# Mutating a nanobody against a PH domain-containing protein

The target is a PH domain-containing protein: MRLETYFEHDSDDQILQKRSHDELKLWLQQINYNVEESDRLAKISSNVLKDRALRDAFLEMITYMQDVLKELKAYEKSMPNYKECDHLECDMFYINKHQSIGHKYLNTIKGYQKIKDTFYSQFLH

The starting nanobody, numbered sequentially rather than by an antibody scheme: QLQLVESGGGLVQAGGSMRLSCAASRNILYYVMGWHRQAPGKQRELVAKIKDKKPDYADSVKGRFTISRDNTKNTVYLQMNSLKVEDTAVYYCAAEFEYIPRTYWGQGTQVTVSS

Modelled complex:
């Protein structure tokens, strides 16, 4: 007779929360890097390209990305409260919040890629 | 923060012309500049916008209004010709950063077209 071992699995909510937190950590890391890179590109724009308007555009982008970081960090702080959700409406609130913040993150990355394309175009003329 | 100041509004007779100006506090090269208007009891609507040298107009003003920009003066203009009473509104200058959804607004200038 063969014996089978059963393991209790994490709840679906616990698995979803871990994946959301891991994804948020990646978003935070990426935005932090982009802020540091943007500072270097702003300096290159002014000092090498002599393009003050492009430097100012990178500084505007940095301000926006810093605001995104604040929003991501506030969301991270709120994640322990999601562990206390015990009904569908509360679960849906956090799922929708994650999607909303995720769309903001994606749009930020797309905008950052566009301003970098503008920067690179100064060298391809 | 980018600040926008409109000027040039006032009272004009139907069929007349008026030019609005919007002075920006910083370089506007990487901004889509535009004019919106809000008539009493109505929602704010886009009138015209300009990206680089490509203008785009609401159907209601095509052929009558012209948007232009002078990046050296950080200024955008709206030339309004053949004005109609329905053009009466508060006109707002807007600047949208090309790379992320951030829009700056002026305080508005009143345009009143009398018959």
């Amino acid at each position: 007779m063969r014996l089978e071992t059963y393991f209790e699995h994490d709840s679906d909510d616990q698995i979803l929360q871990k994946r959301s937190h891991d994804e948020l950590k990646l978003w935070l890391q990426q935005i932090n890097y982009n802020v540091e890179e943007s500072d270097r590109l702003a300096k290159i724009s002014s000092n090498v390209l002599k393009d003050r308007a492009l430097r100012d555009a990178f500084l505007e982008m940095i301000t926006y990305m810093q605001d995104v970081l604040k929003e991501l960090k506030a969301y991270e702080k709120s994640m322990p409260n999601y562990k206390e959700c015990d009904h569908l409406e509360c679960d849906m609130f956090y799922i929708n919040k994650h999607q909303s913040i995720g769309h903001k993150y994606l749009n930020t990355i797309k905008g950052y890629q566009k301003i970098k394309d503008t920067f690179y175009s100064q060298f391809l003329h | 923060q980018l600040q926008l100041v409109e000027s040039g509004g006032g009272l004009v007779q139907a069929g007349g012309s008026m030019r609005l100006s919007c002075a920006a506090s910083r370089n506007i090269l990487y901004y889509v500049m535009g004019w919106h208007r809000q008539a009493p009891g109505k929602q704010r609507e886009l009138v015209a916008k300009i990206k680089d040298k490509k203008p785009d107009y609401a159907d209601s003003v095509k052929g009558r209004f012209t948007i232009s920009r002078d990046n050296t003066k950080n200024t955008v203009y709206l030339q309004m010709n053949s004005l109609k009473v329905e053009d009466t509104a508060v006109y707002y200058c807007a600047a949208e950063f090309e790379y992320i959804p951030r829009t700056y607004w002026g305080q508005g200038t009143q345009v009143t077209v009398s018959s």

All structures and binding effects here are computed, not measured.

## F97M

The binder's Phe97, in the CDR3 loop, rests against the target's helical Ala57 and Glu60. F97M leaves the predicted hold looser than that of the starting design, which remains the incumbent.

Methionine reaches the same residues, but binder Tyr30 loses target Ala57, and binder Tyr99 loses its hydrogen bond to target Thr118. A flexible chain may support these neighbours less well than a rigid ring.

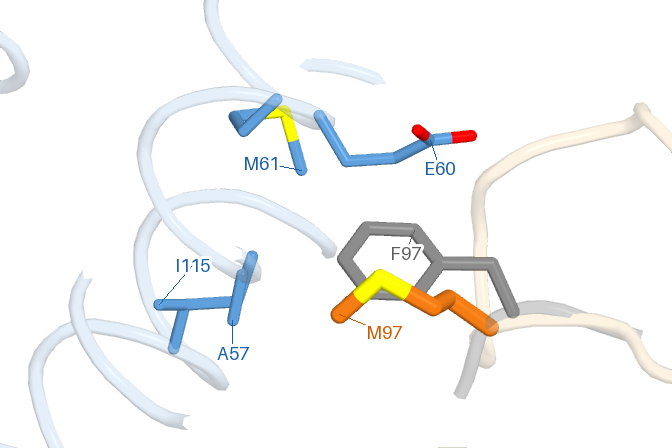
F97M near target Ala57 and Glu60, with the old side chain gray, the new one orange and target residues blue. Dashes in these pictures mark polar contacts in a single prediction; only those that persist from model to model count as bonds in the text.

## I100P

Ile100 in CDR3 nestles against the target's Met61 and Tyr64. Once I100P is made, the binder is expected to grip far more loosely than the incumbent.

No reliable bound structure emerges. Proline restricts the backbone and lacks an amide hydrogen, so it may distort the loop.

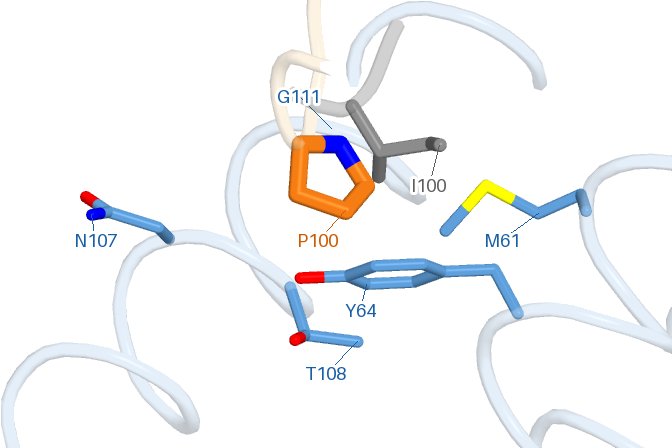
I100P laid onto the earlier design's pose, near target Met61 and Tyr64.

## F97Y

F97Y adds a hydroxyl to the binder ring that meets target Ala57 and Glu60. The result is a looser predicted binder than the incumbent.

Tyr97 keeps Ala57 but trades Glu60 for target Ile115, while binder Tyr99 loses both Ile115 and its bond to target Thr118. The longer, more polar side chain seems to crowd its neighbour.

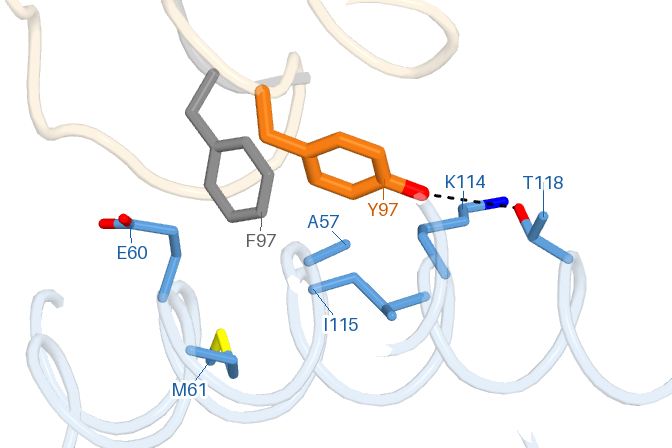
F97Y among target Ala57, Glu60, Ile115 and Thr118.

## L29K

Leu29, in the binder's CDR1, touches target Ala53. When you put L29K into the binder, predicted affinity rises, and this variant becomes the incumbent.

Lysine touches the same alanine and forms no new salt bridge, so the contacts do not explain the gain.

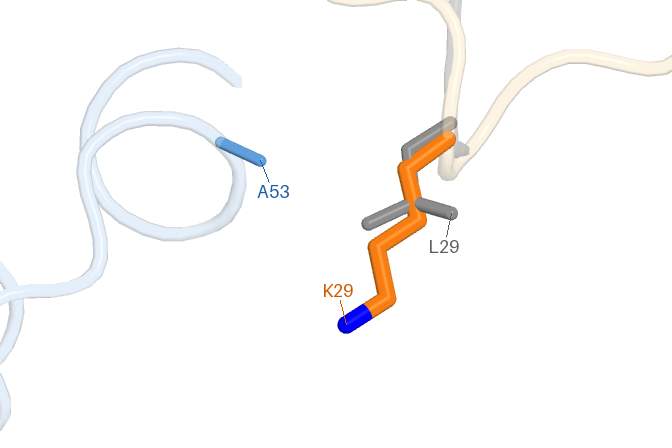
L29K beside target Ala53.

## Y30T + Y31T

In CDR1, Tyr30 spreads across target Ala53, Leu54, Ala57 and Thr118, while Tyr31 only grazes target Glu60. The Y30T + Y31T variant is predicted to bind less strongly than the incumbent.

Neither threonine keeps a stable contact. New backbone hydrogen bonds, from binder Leu2 to target Glu60 and binder Asn27 to target Asp56, do not compensate. Losing Tyr30's broad surface is a plausible cause, though the mutations are not separated.

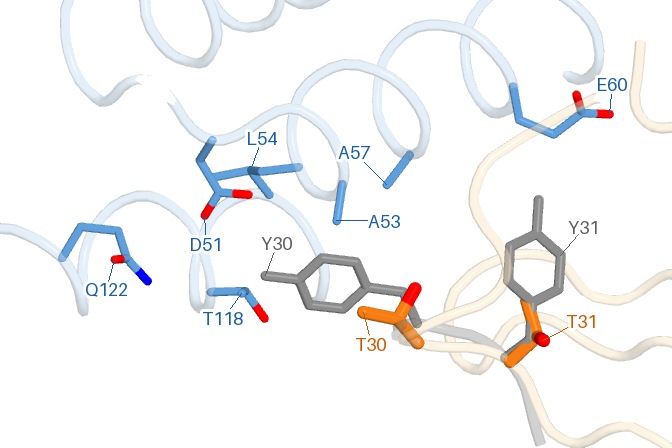
Y30T + Y31T facing target Ala53, Leu54, Ala57, Glu60 and Thr118.

## I100V

I100V trims a carbon from the CDR3 side chain lying against target Met61 and Tyr64. It is likely an improvement in computed binding, and joins L29K in the incumbent.

Valine keeps both partners. Binder Phe97 now reaches Met61, Pro101 settles against Tyr64, and Tyr31 hydrogen-bonds to target Glu60. A smaller branched residue may let the surrounding loops sit closer.

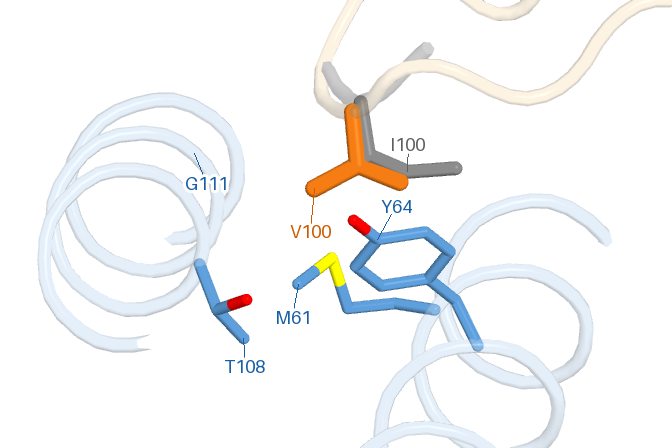
I100V beside target Met61 and Tyr64.

## Y99F

Tyr99 in CDR3 lies along target Gly111, Lys114 and Ile115 and hydrogen-bonds to Thr118. Y99F leaves the modelled hold about as it was, and the incumbent keeps tyrosine.

Phenylalanine gives up the bond and Gly111 but still covers Lys114 and Ile115, suggesting that the ring matters more than its hydroxyl.

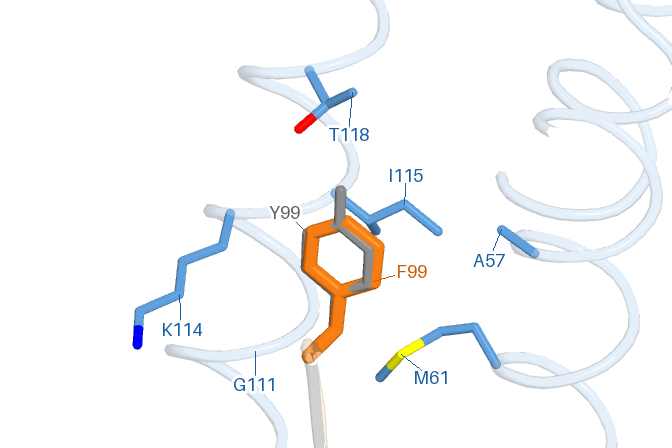
Y99F near target Gly111, Lys114, Ile115 and Thr118.

## K54E + V100P

The binder's Lys54, in CDR2, has no lasting target contact, whereas Val100 meets target Met61 and Tyr64. With K54E + V100P in place, the expected grip is far looser than the incumbent's.

The binder cannot be placed with confidence. Proline is the main suspect, given I100P, although the charge reversal may contribute.

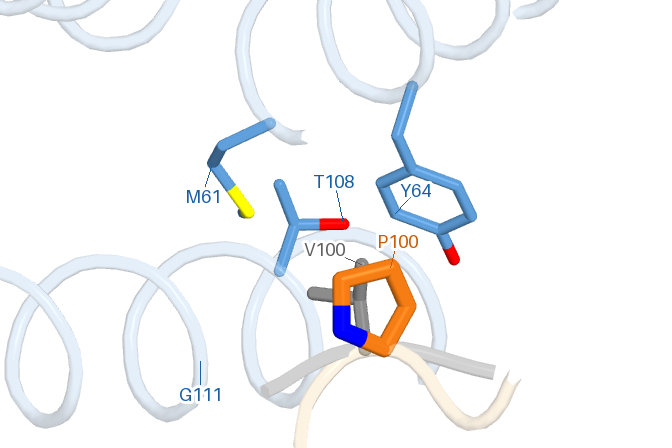
V100P near target Met61 and Tyr64.

## Y99T

Next is Y99T, which removes the binder ring that spans target Gly111, Lys114 and Ile115 and bonds to Thr118. It gives a much looser predicted binder than the incumbent.

Threonine keeps Gly111 and Lys114 but misses Ile115 and Thr118, and binder Tyr30, Phe97 and Arg102 each lose some packing. Since phenylalanine is tolerated, aromatic bulk here probably helps seat the wider interface.

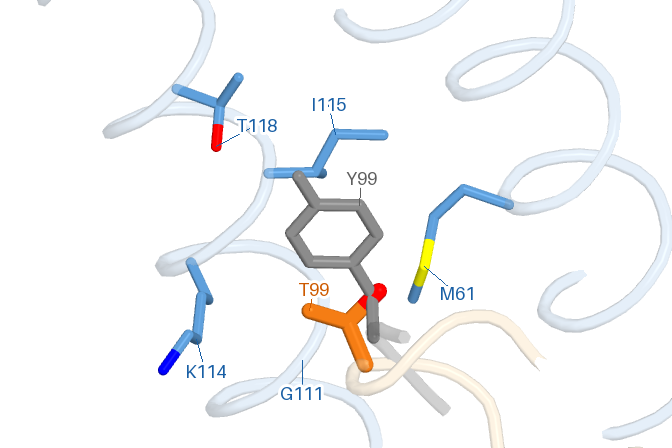
Y99T near target Gly111, Lys114, Ile115 and Thr118.

## F97Y with Lys29 and Val100 present

The binder's Phe97 now touches target Met61 as well as Ala57 and Glu60. When you put F97Y into this incumbent, predicted affinity falls sharply.

Tyrosine misses Met61, and the hydrogen bonds from binder Tyr31 to Glu60 and Tyr99 to target Thr118 disappear. The penalty is larger than before, perhaps because a closer fit leaves less room for a hydroxyl.

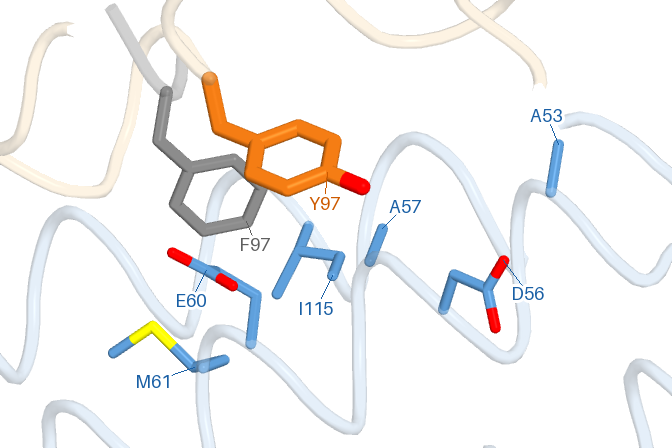
F97Y beside target Ala57, Glu60 and Met61.

## F97H

F97H puts a smaller, polar ring where the binder's Phe97 meets target Ala57, Glu60 and Met61. This variant is expected to bind far less strongly than the incumbent.

Histidine retains only Glu60. Target Asp51 gains a salt bridge with binder Lys29 and a hydrogen bond with Tyr30, but these apparently cannot replace the nonpolar packing.

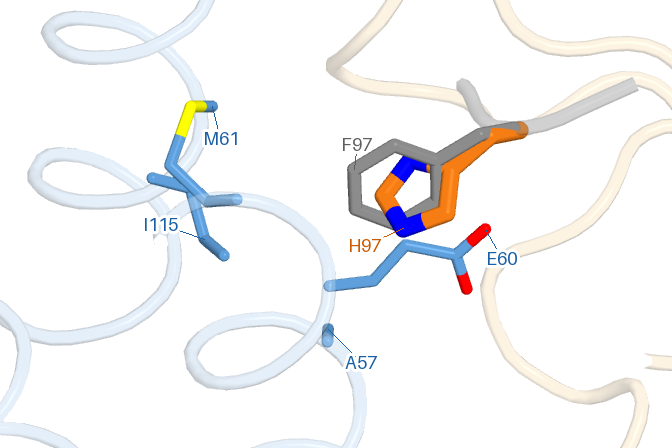
F97H beside target Ala57, Glu60 and Met61.

## D52G + E98L

Neither the binder's Asp52 in CDR2 nor its Glu98 in CDR3 consistently touches the target. D52G + E98L is likely a wash for predicted binding, so the incumbent stands.

The replacements make no stable contact either, which may be why removing these negative charges matters so little.

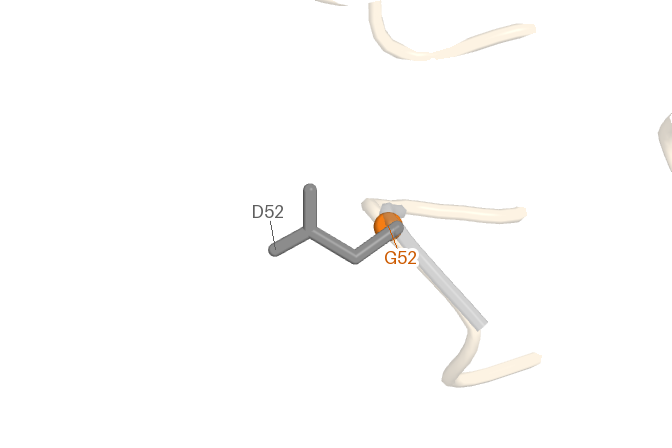
D52G, with no target residue close enough to draw.

## F97S + V100P

The binder's Phe97 covers target Ala57, Glu60 and Met61, and its Val100 covers Met61 and Tyr64. F97S + V100P leaves the computed hold far looser than the incumbent's.

There is no dependable bound structure to inspect. Both losing the ring and constraining the loop could hurt, and their shares cannot be separated.

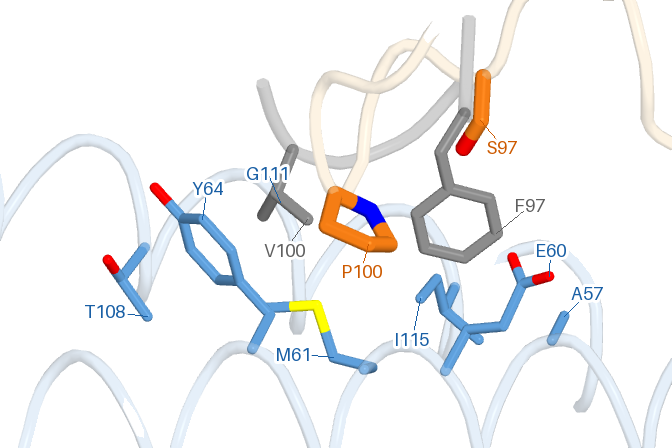
F97S + V100P near target Ala57, Glu60, Met61 and Tyr64.

## P101V + Y104R

In CDR3, Pro101 leans on target Tyr64, while Tyr104 touches and hydrogen-bonds to target Glu60. Once P101V + Y104R is made, the binder is predicted to grip more tightly than the incumbent, and both mutations carry forward.

Val101 only brushes Tyr64, but Arg104 forms a salt bridge with Glu60. In CDR1, Arg26 now meets target Asp56 and Leu59, and Asn27 makes a backbone hydrogen bond to Asp56. Charge pairing on this acidic surface is a plausible reason, though removing proline could also relax the loop.

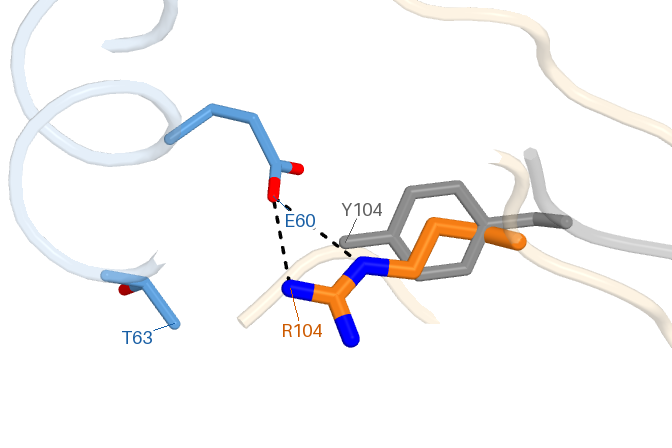
Y104R near target Glu60 and Thr63.

## Y30L + R102Y

The binder's Tyr30 spans target Ala53, Leu54, Ala57 and Thr118. Its Arg102, in CDR3, lies against target Tyr64 and forms salt bridges with Glu60 and Asp67. Y30L + R102Y yields a far looser modelled binder than the incumbent.

Leucine reaches only Ala53 and Leu54. Tyr102 touches Glu60 and Tyr64 and hydrogen-bonds to Asp67, but carries no charge, and binder Tyr31 loses its bond to Glu60. Reduced coverage and lost salt bridges may both contribute.

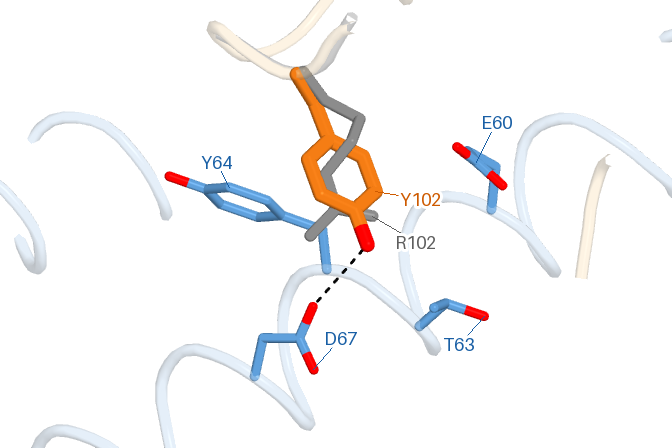
R102Y among target Glu60, Tyr64 and Asp67.

## Y99F + R104Y

The binder's Tyr99 rests on target Lys114 and Ile115 and bonds to Thr118, while its Arg104 pairs with target Glu60. When you put Y99F + R104Y into the incumbent, predicted affinity falls, so neither is kept.

Phe99 adds target Gly111 but loses the hydrogen bond. Tyr104 exchanges the salt bridge for a hydrogen bond and packing, and the recently gained Arg26 and Asn27 contacts vanish. Because Y99F alone is about neutral in an earlier background, losing Arg104 is the likelier cause.

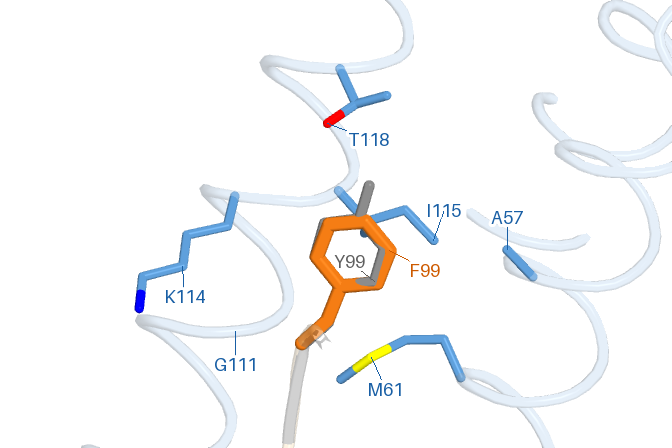
Y99F beside target Gly111, Lys114, Ile115 and Thr118.

## The final design and what this target wants

The best design carries L29K + I100V + P101V + Y104R. It is predicted to bind far better than the start, with a confidently modelled interface.

Its sequence: QLQLVESGGGLVQAGGSMRLSCAASRNIKYYVMGWHRQAPGKQRELVAKIKDKKPDYADSVKGRFTISRDNTKNTVYLQMNSLKVEDTAVYYCAAEFEYVVRTRWGQGTQVTVSS

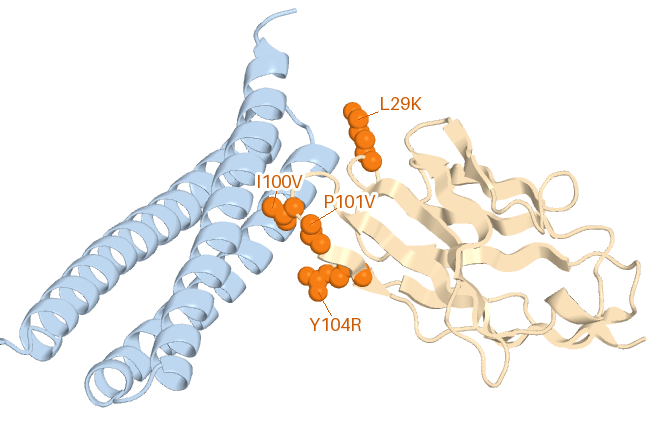
The final complex, with the target pale blue, the binder pale orange and side chains that differ from the start as orange spheres.

The predictions favor a largely aromatic binder core against the target's helices. Phe97 covers target Ala57, Glu60 and Met61, a tyrosine or phenylalanine at 99 lies along target Lys114 and Ile115, and a compact valine at 100 meets target Met61 and Tyr64. Binder Tyr30 extends this surface across target Ala53, Leu54 and Thr118.

Beside that core, they favor arginines at binder positions 102 and 104, facing the acidic patch of target Glu60 and Asp67. The evidence for these, as for Tyr30 and Val101, comes only from paired mutations. Lysine is preferred to leucine at 29, for reasons the contacts leave open.

The predictions argue against proline at 100, threonine at 99, and methionine, tyrosine or histidine at 97. They also warn against trading core packing for polar contacts elsewhere: a new hydrogen bond from binder Tyr30 to target Asp51 appears repeatedly, and always in variants expected to bind more weakly.